# A nanobody against a bacterial cupin domain protein

The starting design is a nanobody that rests its CDR2 against strand and helix residues of a bacterial cupin domain protein, while CDR3 follows the target's proline-rich loops.

Target sequence: MIFQGFEDTMRRIVTGDDANGKSTIIIDGPPSGGIGDPALGGLAEIWHEVTTGAINPKDASDLGESVSILAPAHGKVKVRWFMIQPTPPGAPPEMIAAAARQRFADFGAEHELRDQTRHPAMHQTQTLDIICLISGDASLVLDNTETRIKPGQIVIQRGASHGWTAHGGPALFLAVLIDRGPA

Starting nanobody: EVQLVESGGGLVKPGGSLRLSCAASGFLSSYDILAWFRQAPGKEREFVSAIFRRGITVYADSVKGRFTISRDNAKNSLYLQMNSLRAEDTAVYYCAAWTLKENGRESEWTSVWGQGTLVTVSS

Co-folded model of the target and the binder:
Amino acid sequence: MIFQGFEDTMRRIVTGDDANGKSTIIIDGPPSGGIGDPALGGLAEIWHEVTTGAINPKDASDLGESVSILAPAHGKVKVRWFMIQPTPPGAPPEMIAAAARQRFADFGAEHELRDQTRHPAMHQTQTLDIICLISGDASLVLDNTETRIKPGQIVIQRGASHGWTAHGGPALFLAVLIDRGPA
Amino acid sequence: EVQLVESGGGLVKPGGSLRLSCAASGFLSSYDILAWFRQAPGKEREFVSAIFRRGITVYADSVKGRFTISRDNAKNSLYLQMNSLRAEDTAVYYCAAWTLKENGRESEWTSVWGQGTLVTVSS
């Protein structure tokens, strides 16, 4: 597990229909994949599906088995956990910013970084995001303000530049990202 | 108590190469971040390169493409391969390590630094 200490929390249950059209569980298990490092945090994938068209409940494909990318592909919604760690004390800003650039490049998202002097992982996507802090102590950082959040609290991110800071320990989030980029 | 000891510094001509080593008294694999820093006379210590436990590497812009960080867990050593050296690379080079200690839902970083090894790039 990429996210040590959260294995019991990170259970995904996906439903569908059996051959007779009766509802059932088609997946019960861990994240379908992920990318990260215990010291840096990372992404743990749950689901990635088109937002239009009829659902075929008999299709038992694991749509969480996509490449780990930050934003959903065009026309899709992406569901995942992500985790962040506190910044190492005494680490120079250049080291932290360089690590963030590499991490965002690994997610296919280096072009989505913004003002790294405000926050090393300051970024913006063309998405509507529903973010819930599941565990830990974190701040949402915006260009002109920041706010501390507690487990269970919800952030609706409407395409604004933002970053996340963890305090005292790892912070685990649930994220639903809905593509709102141009066609 | 963990100690880091750098070696491999010396005098080298511009355009040359040098490989620095950093030996750890504890297991190198127990560190979450291993890094190289440098400090030129009269200047602030600056970041050179880091490698994370799972193998992600990062570089300062000034050395990217010329320097390569690596580790060898069997030899318990961190390395910095420095190619295409320039006069501005002259500095004392330090290795450093950070460990993230987790206890329940809390975590705390601790760090250790080496004493440094001098690299001089001169005609």

Numbering runs sequentially along each chain. In CDR2, F52 lies against target L40 and A99, and R54 against target D37 and P38. In CDR3, W98 and W109 meet target P88 and P89, while framework F47 covers target E94 and M95. All structures and binding changes here come from computational prediction, not from experiment.

## W109→T

What happens when a CDR3 tryptophan shrinks to threonine?

The mutant scores about level with the start, so W109 stays. Threonine still touches target P88 and P89 but gives up target A39 and a hydrogen bond to the P86 backbone. Binder I33 and F52 now reach A39, which may compensate.

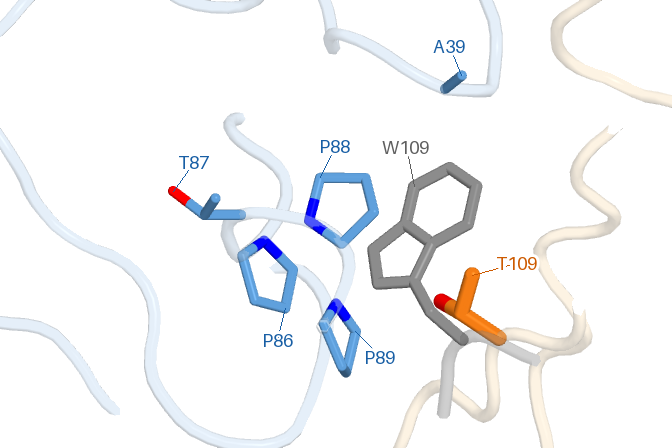
W109→T near target A39 and P86 to P89, with the old side chain gray, the new one orange and target residues blue. Only one of the repeated predictions is pictured each time, with dashes for its possible hydrogen bonds; a bond that most other predictions lack is treated as absent in the text.

## L100→M

Does methionine in place of this CDR3 leucine matter?

The modelled interface is essentially unchanged, and L100 is retained. Both side chains lean on target Q85, which seems to accept either of these similarly sized hydrophobic groups.

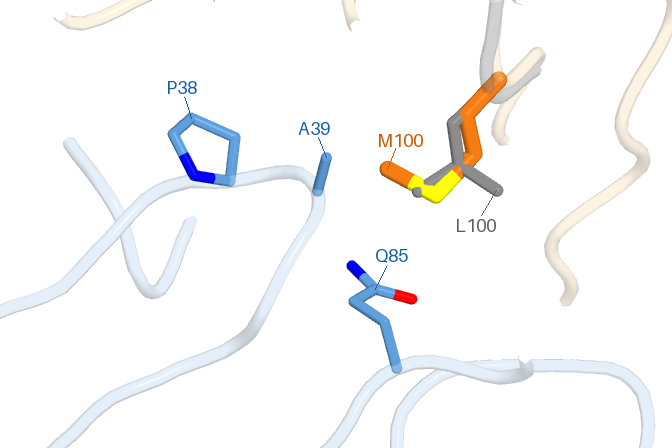
L100→M beside target P38, A39 and Q85.

## F52→Y and I56→F

How does CDR2 fare with an added hydroxyl and another ring?

This mutant outperforms the start in silico and becomes the best design so far. Y52 keeps target L40 and trades A99 for D37 and A39. Where I56 only grazed the target, F56 settles against its L40, Q102 and R103. The larger ring plausibly fills space between strand and helix, though neither change is tested alone.

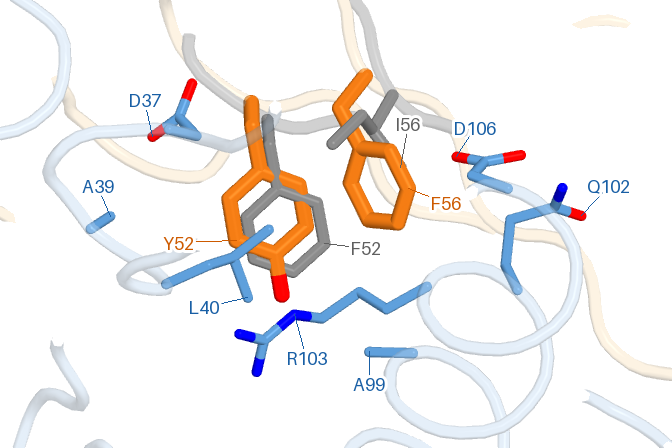
F52→Y and I56→F among target D37, A39, L40, Q102 and R103.

## W98→P and E106→L

What follows from placing proline and leucine in CDR3?

The predicted loss is large, and both changes are dropped. W98 had covered target P88, A91 and M95 and hydrogen-bonded to the P89 backbone, whereas E106 only brushed target G168 and G169. The mutant cannot be placed reliably. Losing the indole or distorting the loop is a plausible cause, but E106→L may contribute.

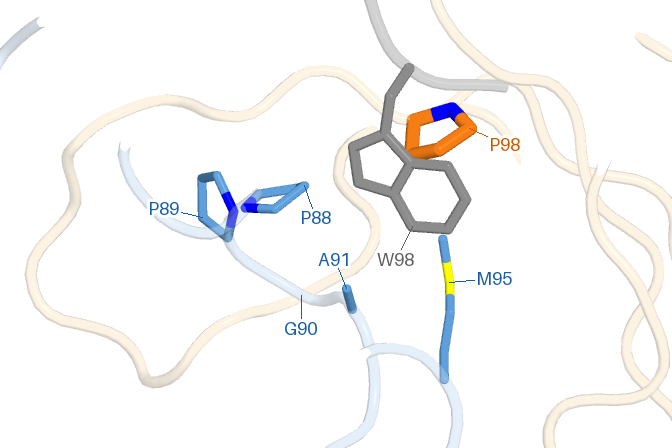
W98→P, laid onto the earlier design's pose, near target P88 to A91 and M95.

## R54→P and F56→Q

How do proline and glutamine suit CDR2?

The pair scores below the best design so far. R54 had touched target I2, D37 and P38, with a backbone hydrogen bond to D37; proline, which lacks a backbone NH, holds no lasting contact. Q56 keeps target Q102 and bonds to D106 but leaves L40 and R103. Either change could be responsible.

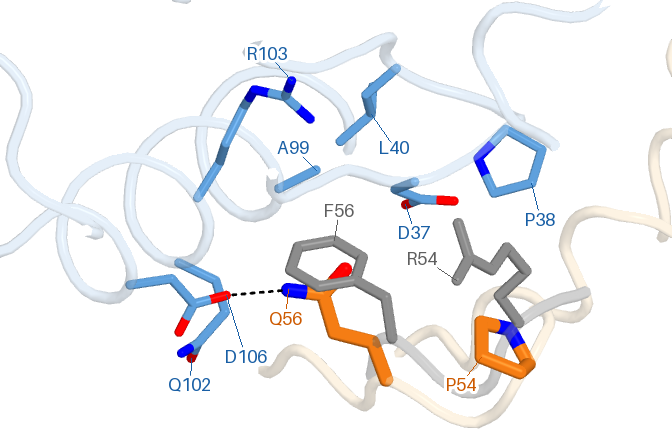
R54→P and F56→Q with target D37, P38, L40, Q102 and D106.

## F56→Y and S107→Q

What comes of tyrosine in CDR2 together with glutamine in CDR3?

The modelled interface deteriorates, and neither is kept. Y56 preserves the ring's packing and adds hydrogen bonds to target Q102, R103 and D106. Q107 rests on target P170, giving up serine's bonds to target Q85 and G168, perhaps because a longer side chain cannot sit as close.

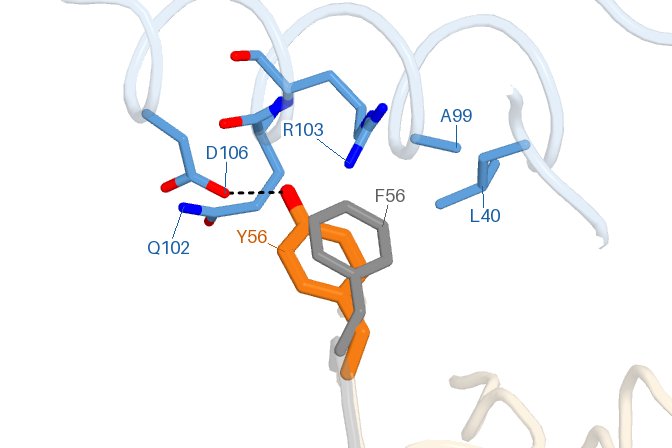
F56→Y facing target L40, A99, Q102, R103 and D106.

## Y52→L

Can leucine stand in for this CDR2 tyrosine?

It underperforms in silico, so Y52 remains. Leucine keeps target D37 and L40 but misses A39. Binder R54 also loses its bond to target D37, and binder F56 slips off L40, suggesting that the ring helps position its neighbors.

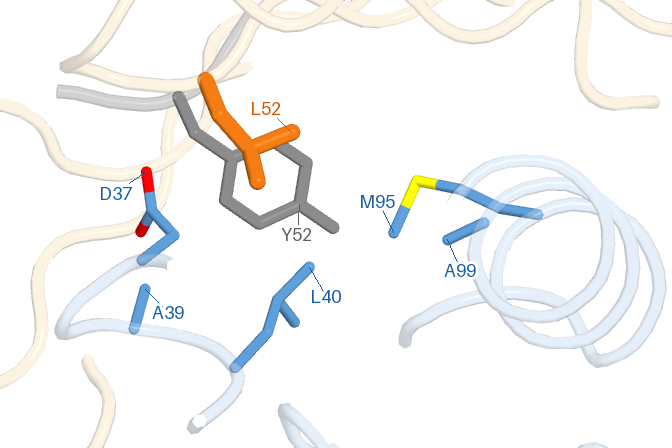
Y52→L near target D37, A39, L40, M95 and A99.

## F56→Y

What does tyrosine at binder position 56 do by itself?

The change is computed to be unfavorable, and F56 stays. The ring still lies on target L40, Q102 and R103 and gains hydrogen bonds to the helix backbone, while binder R54 loses target I2. Stripping water from the hydroxyl may cost more than those bonds return.

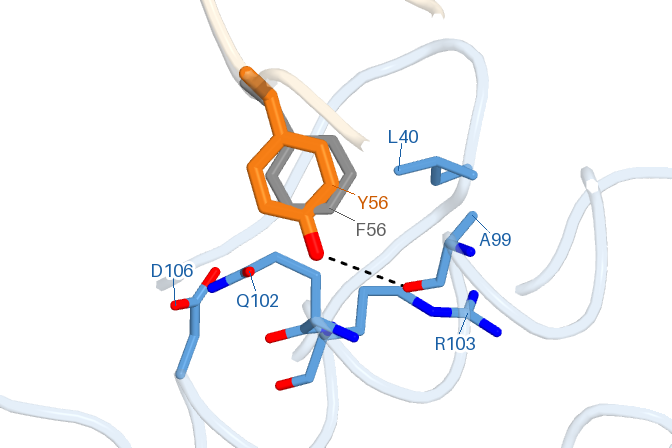
F56→Y alongside target L40, A99, Q102, R103 and D106.

## T57→I

How does a more hydrophobic residue fare at this CDR2 position?

It brings a predicted gain and is carried forward. Both residues merely skim target Q102, so direct contacts do not explain the result. Elsewhere, binder I33 gains target A39, and binder R105 loses its bond to target S135.

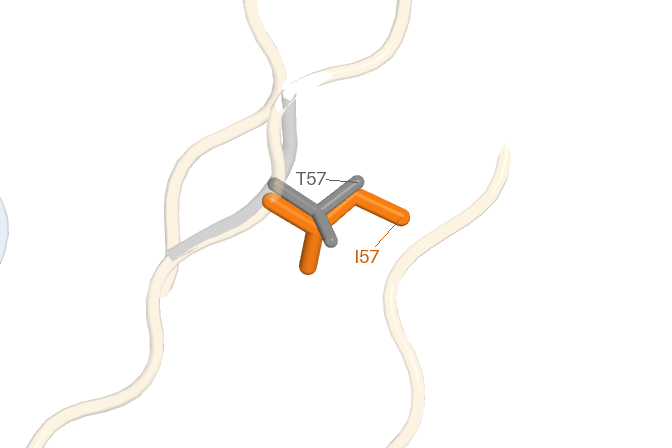
T57→I, with no target residue near enough to draw.

## S111→L

What if this CDR3 serine becomes leucine?

The mutant scores above the best design so far and replaces it. Serine had no lasting target contact, while leucine just reaches target P89 and G90. Binder I33 gains target P88 and binder R53 a backbone bond to target D37, although W109 loses its bond to target P86. The benefit may come from how the loops settle.

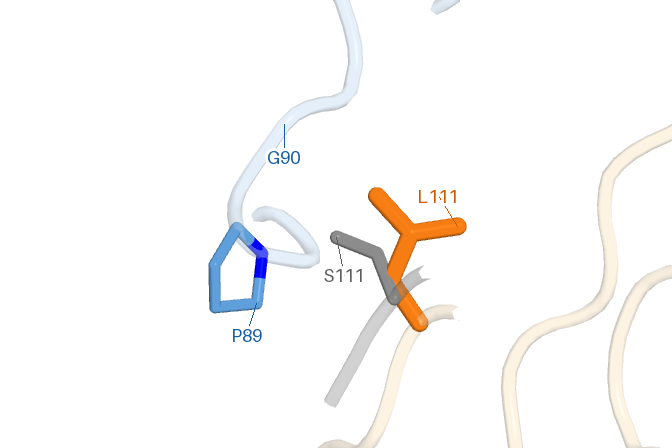
S111→L beside target P89 and G90.

## D32→L

What is the effect of trading a CDR1 acid for leucine?

The result is a predicted loss, and D32 is kept. Aspartate lightly touches target D37 and A39, leucine only A39, and binder E102 loses its hydrogen bond to target Q85. This rim position may prefer a polar group that stays hydrated.

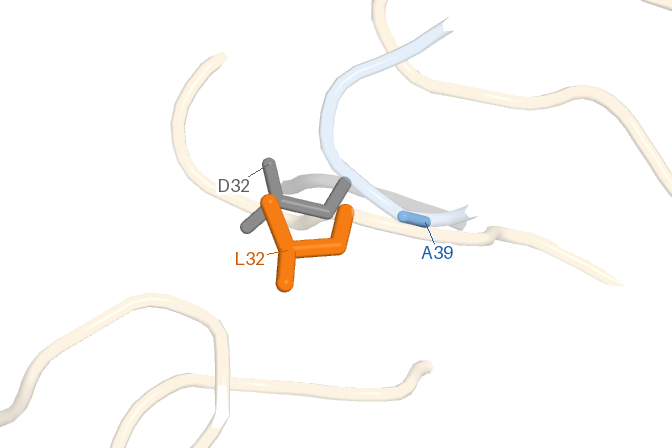
D32→L next to target A39.

## D32→N

And asparagine at the same position?

It is computed to be neutral, leaving D32 in place. N32 grazes target D37, P38 and A39. Taken with the leucine mutant, this suggests that polarity or shape matters more here than charge.

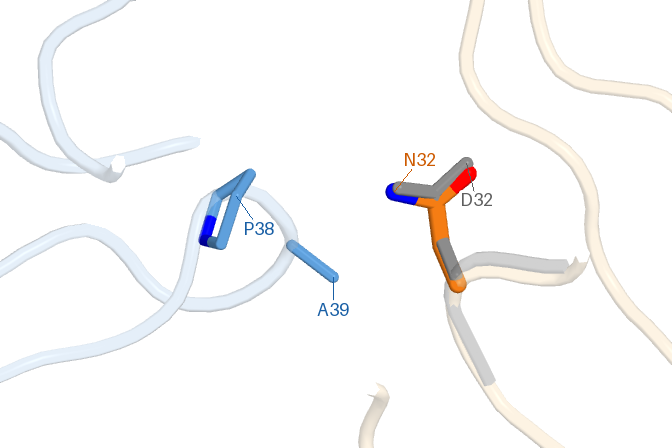
D32→N near target P38 and A39.

## R105→H and S107→W

How does CDR3 respond to histidine and tryptophan?

The mutant underperforms in silico and is set aside. H105 loses arginine's faint contact with target G168 to P170. W107 lies on target G169 and P170 but forfeits serine's bonds to Q85 and G168. This echoes Q107, although neither replacement of S107 is tested alone.

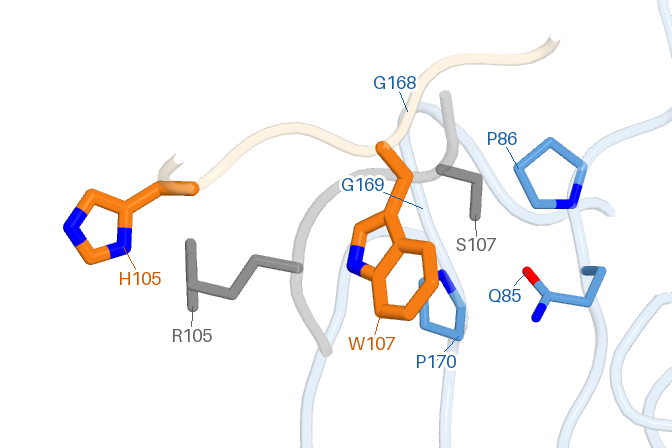
R105→H and S107→W by target Q85, P86 and G168 to P170.

## Y59→N

Does swapping this CDR2 ring for an amide make a difference?

The mutant scores about the same, and Y59 stays. Either residue only skirts target A98, so the ring probably adds little to the interface.

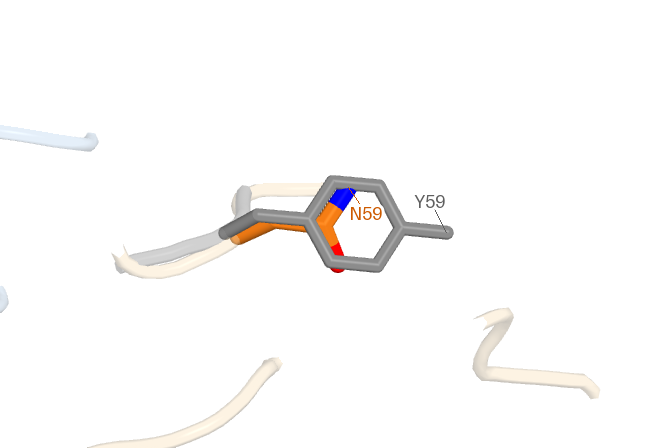
Y59→N, with no target residue close enough to show.

## R54→K

How does lysine compare with arginine in CDR2?

The two are about level in silico, and R54 is retained. Lysine loses target I2 but preserves the packing on D37 and P38 and the backbone bond to D37. A long, positive side chain of either kind seems to suit this acidic neighbor.

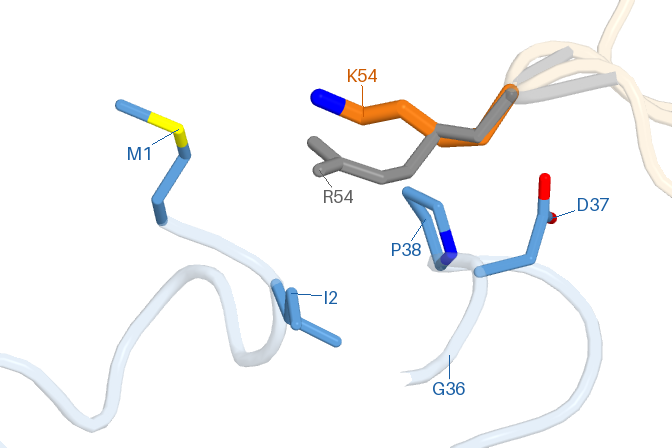
R54→K with target M1, I2, G36, D37 and P38.

## R54→N and F56→W

What about a shorter residue at binder position 54 and a larger ring at 56?

Together they are computed to be unfavorable and are not kept. N54 touches only target D37, without the backbone bond. W56 gains a hydrogen bond to target D106 but leaves A99, while binder Y52 shifts off target D37 and A39. Either change might unseat CDR2.

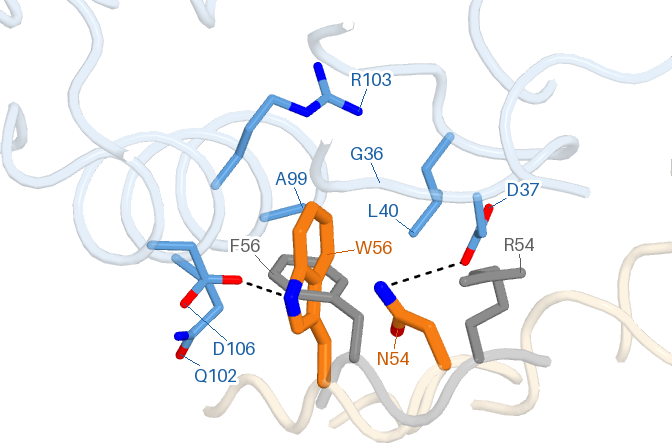
R54→N and F56→W among target D37, L40, A99, Q102, R103 and D106.

## F52→Y, I56→F, T57→I and S111→L combined

The best design overall carries these four changes. It scores far above the start, with a confidently predicted interface.

Final sequence: EVQLVESGGGLVKPGGSLRLSCAASGFLSSYDILAWFRQAPGKEREFVSAIYRRGFIVYADSVKGRFTISRDNAKNSLYLQMNSLRAEDTAVYYCAAWTLKENGRESEWTLVWGQGTLVTVSS

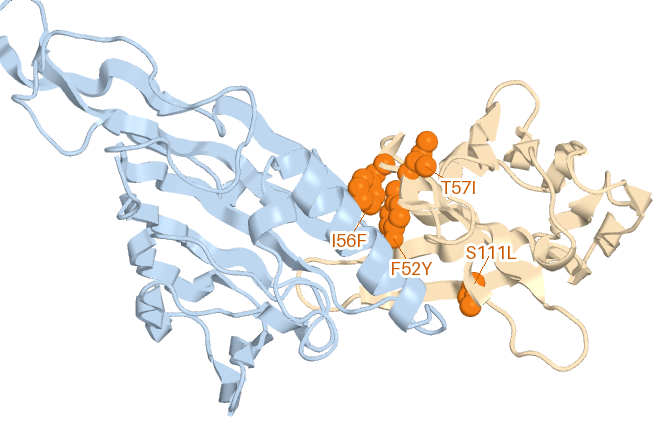
The final complex, with the target pale blue, the binder pale orange and side chains that differ from the start as orange spheres.

## What this target wants

In CDR2, the predictions favor an aromatic Y52 over target D37, A39 and L40, a long basic residue at 54 beside target D37, and phenylalanine at 56 against the target helix. In CDR3, they favor W98 on the target's P88 loop and a small S107 bonded to target Q85 and G168, though both lessons rest on paired changes. Hydrophobic I57 and L111 help despite little direct contact, while binder positions 59, 100 and 109 tolerate the replacements tried.

The predictions argue against leucine at binder positions 32 or 52 and tyrosine at 56. Less certainly, they disfavor proline at 54 or 98, asparagine at 54, glutamine or tryptophan at 56, and bulk at 107.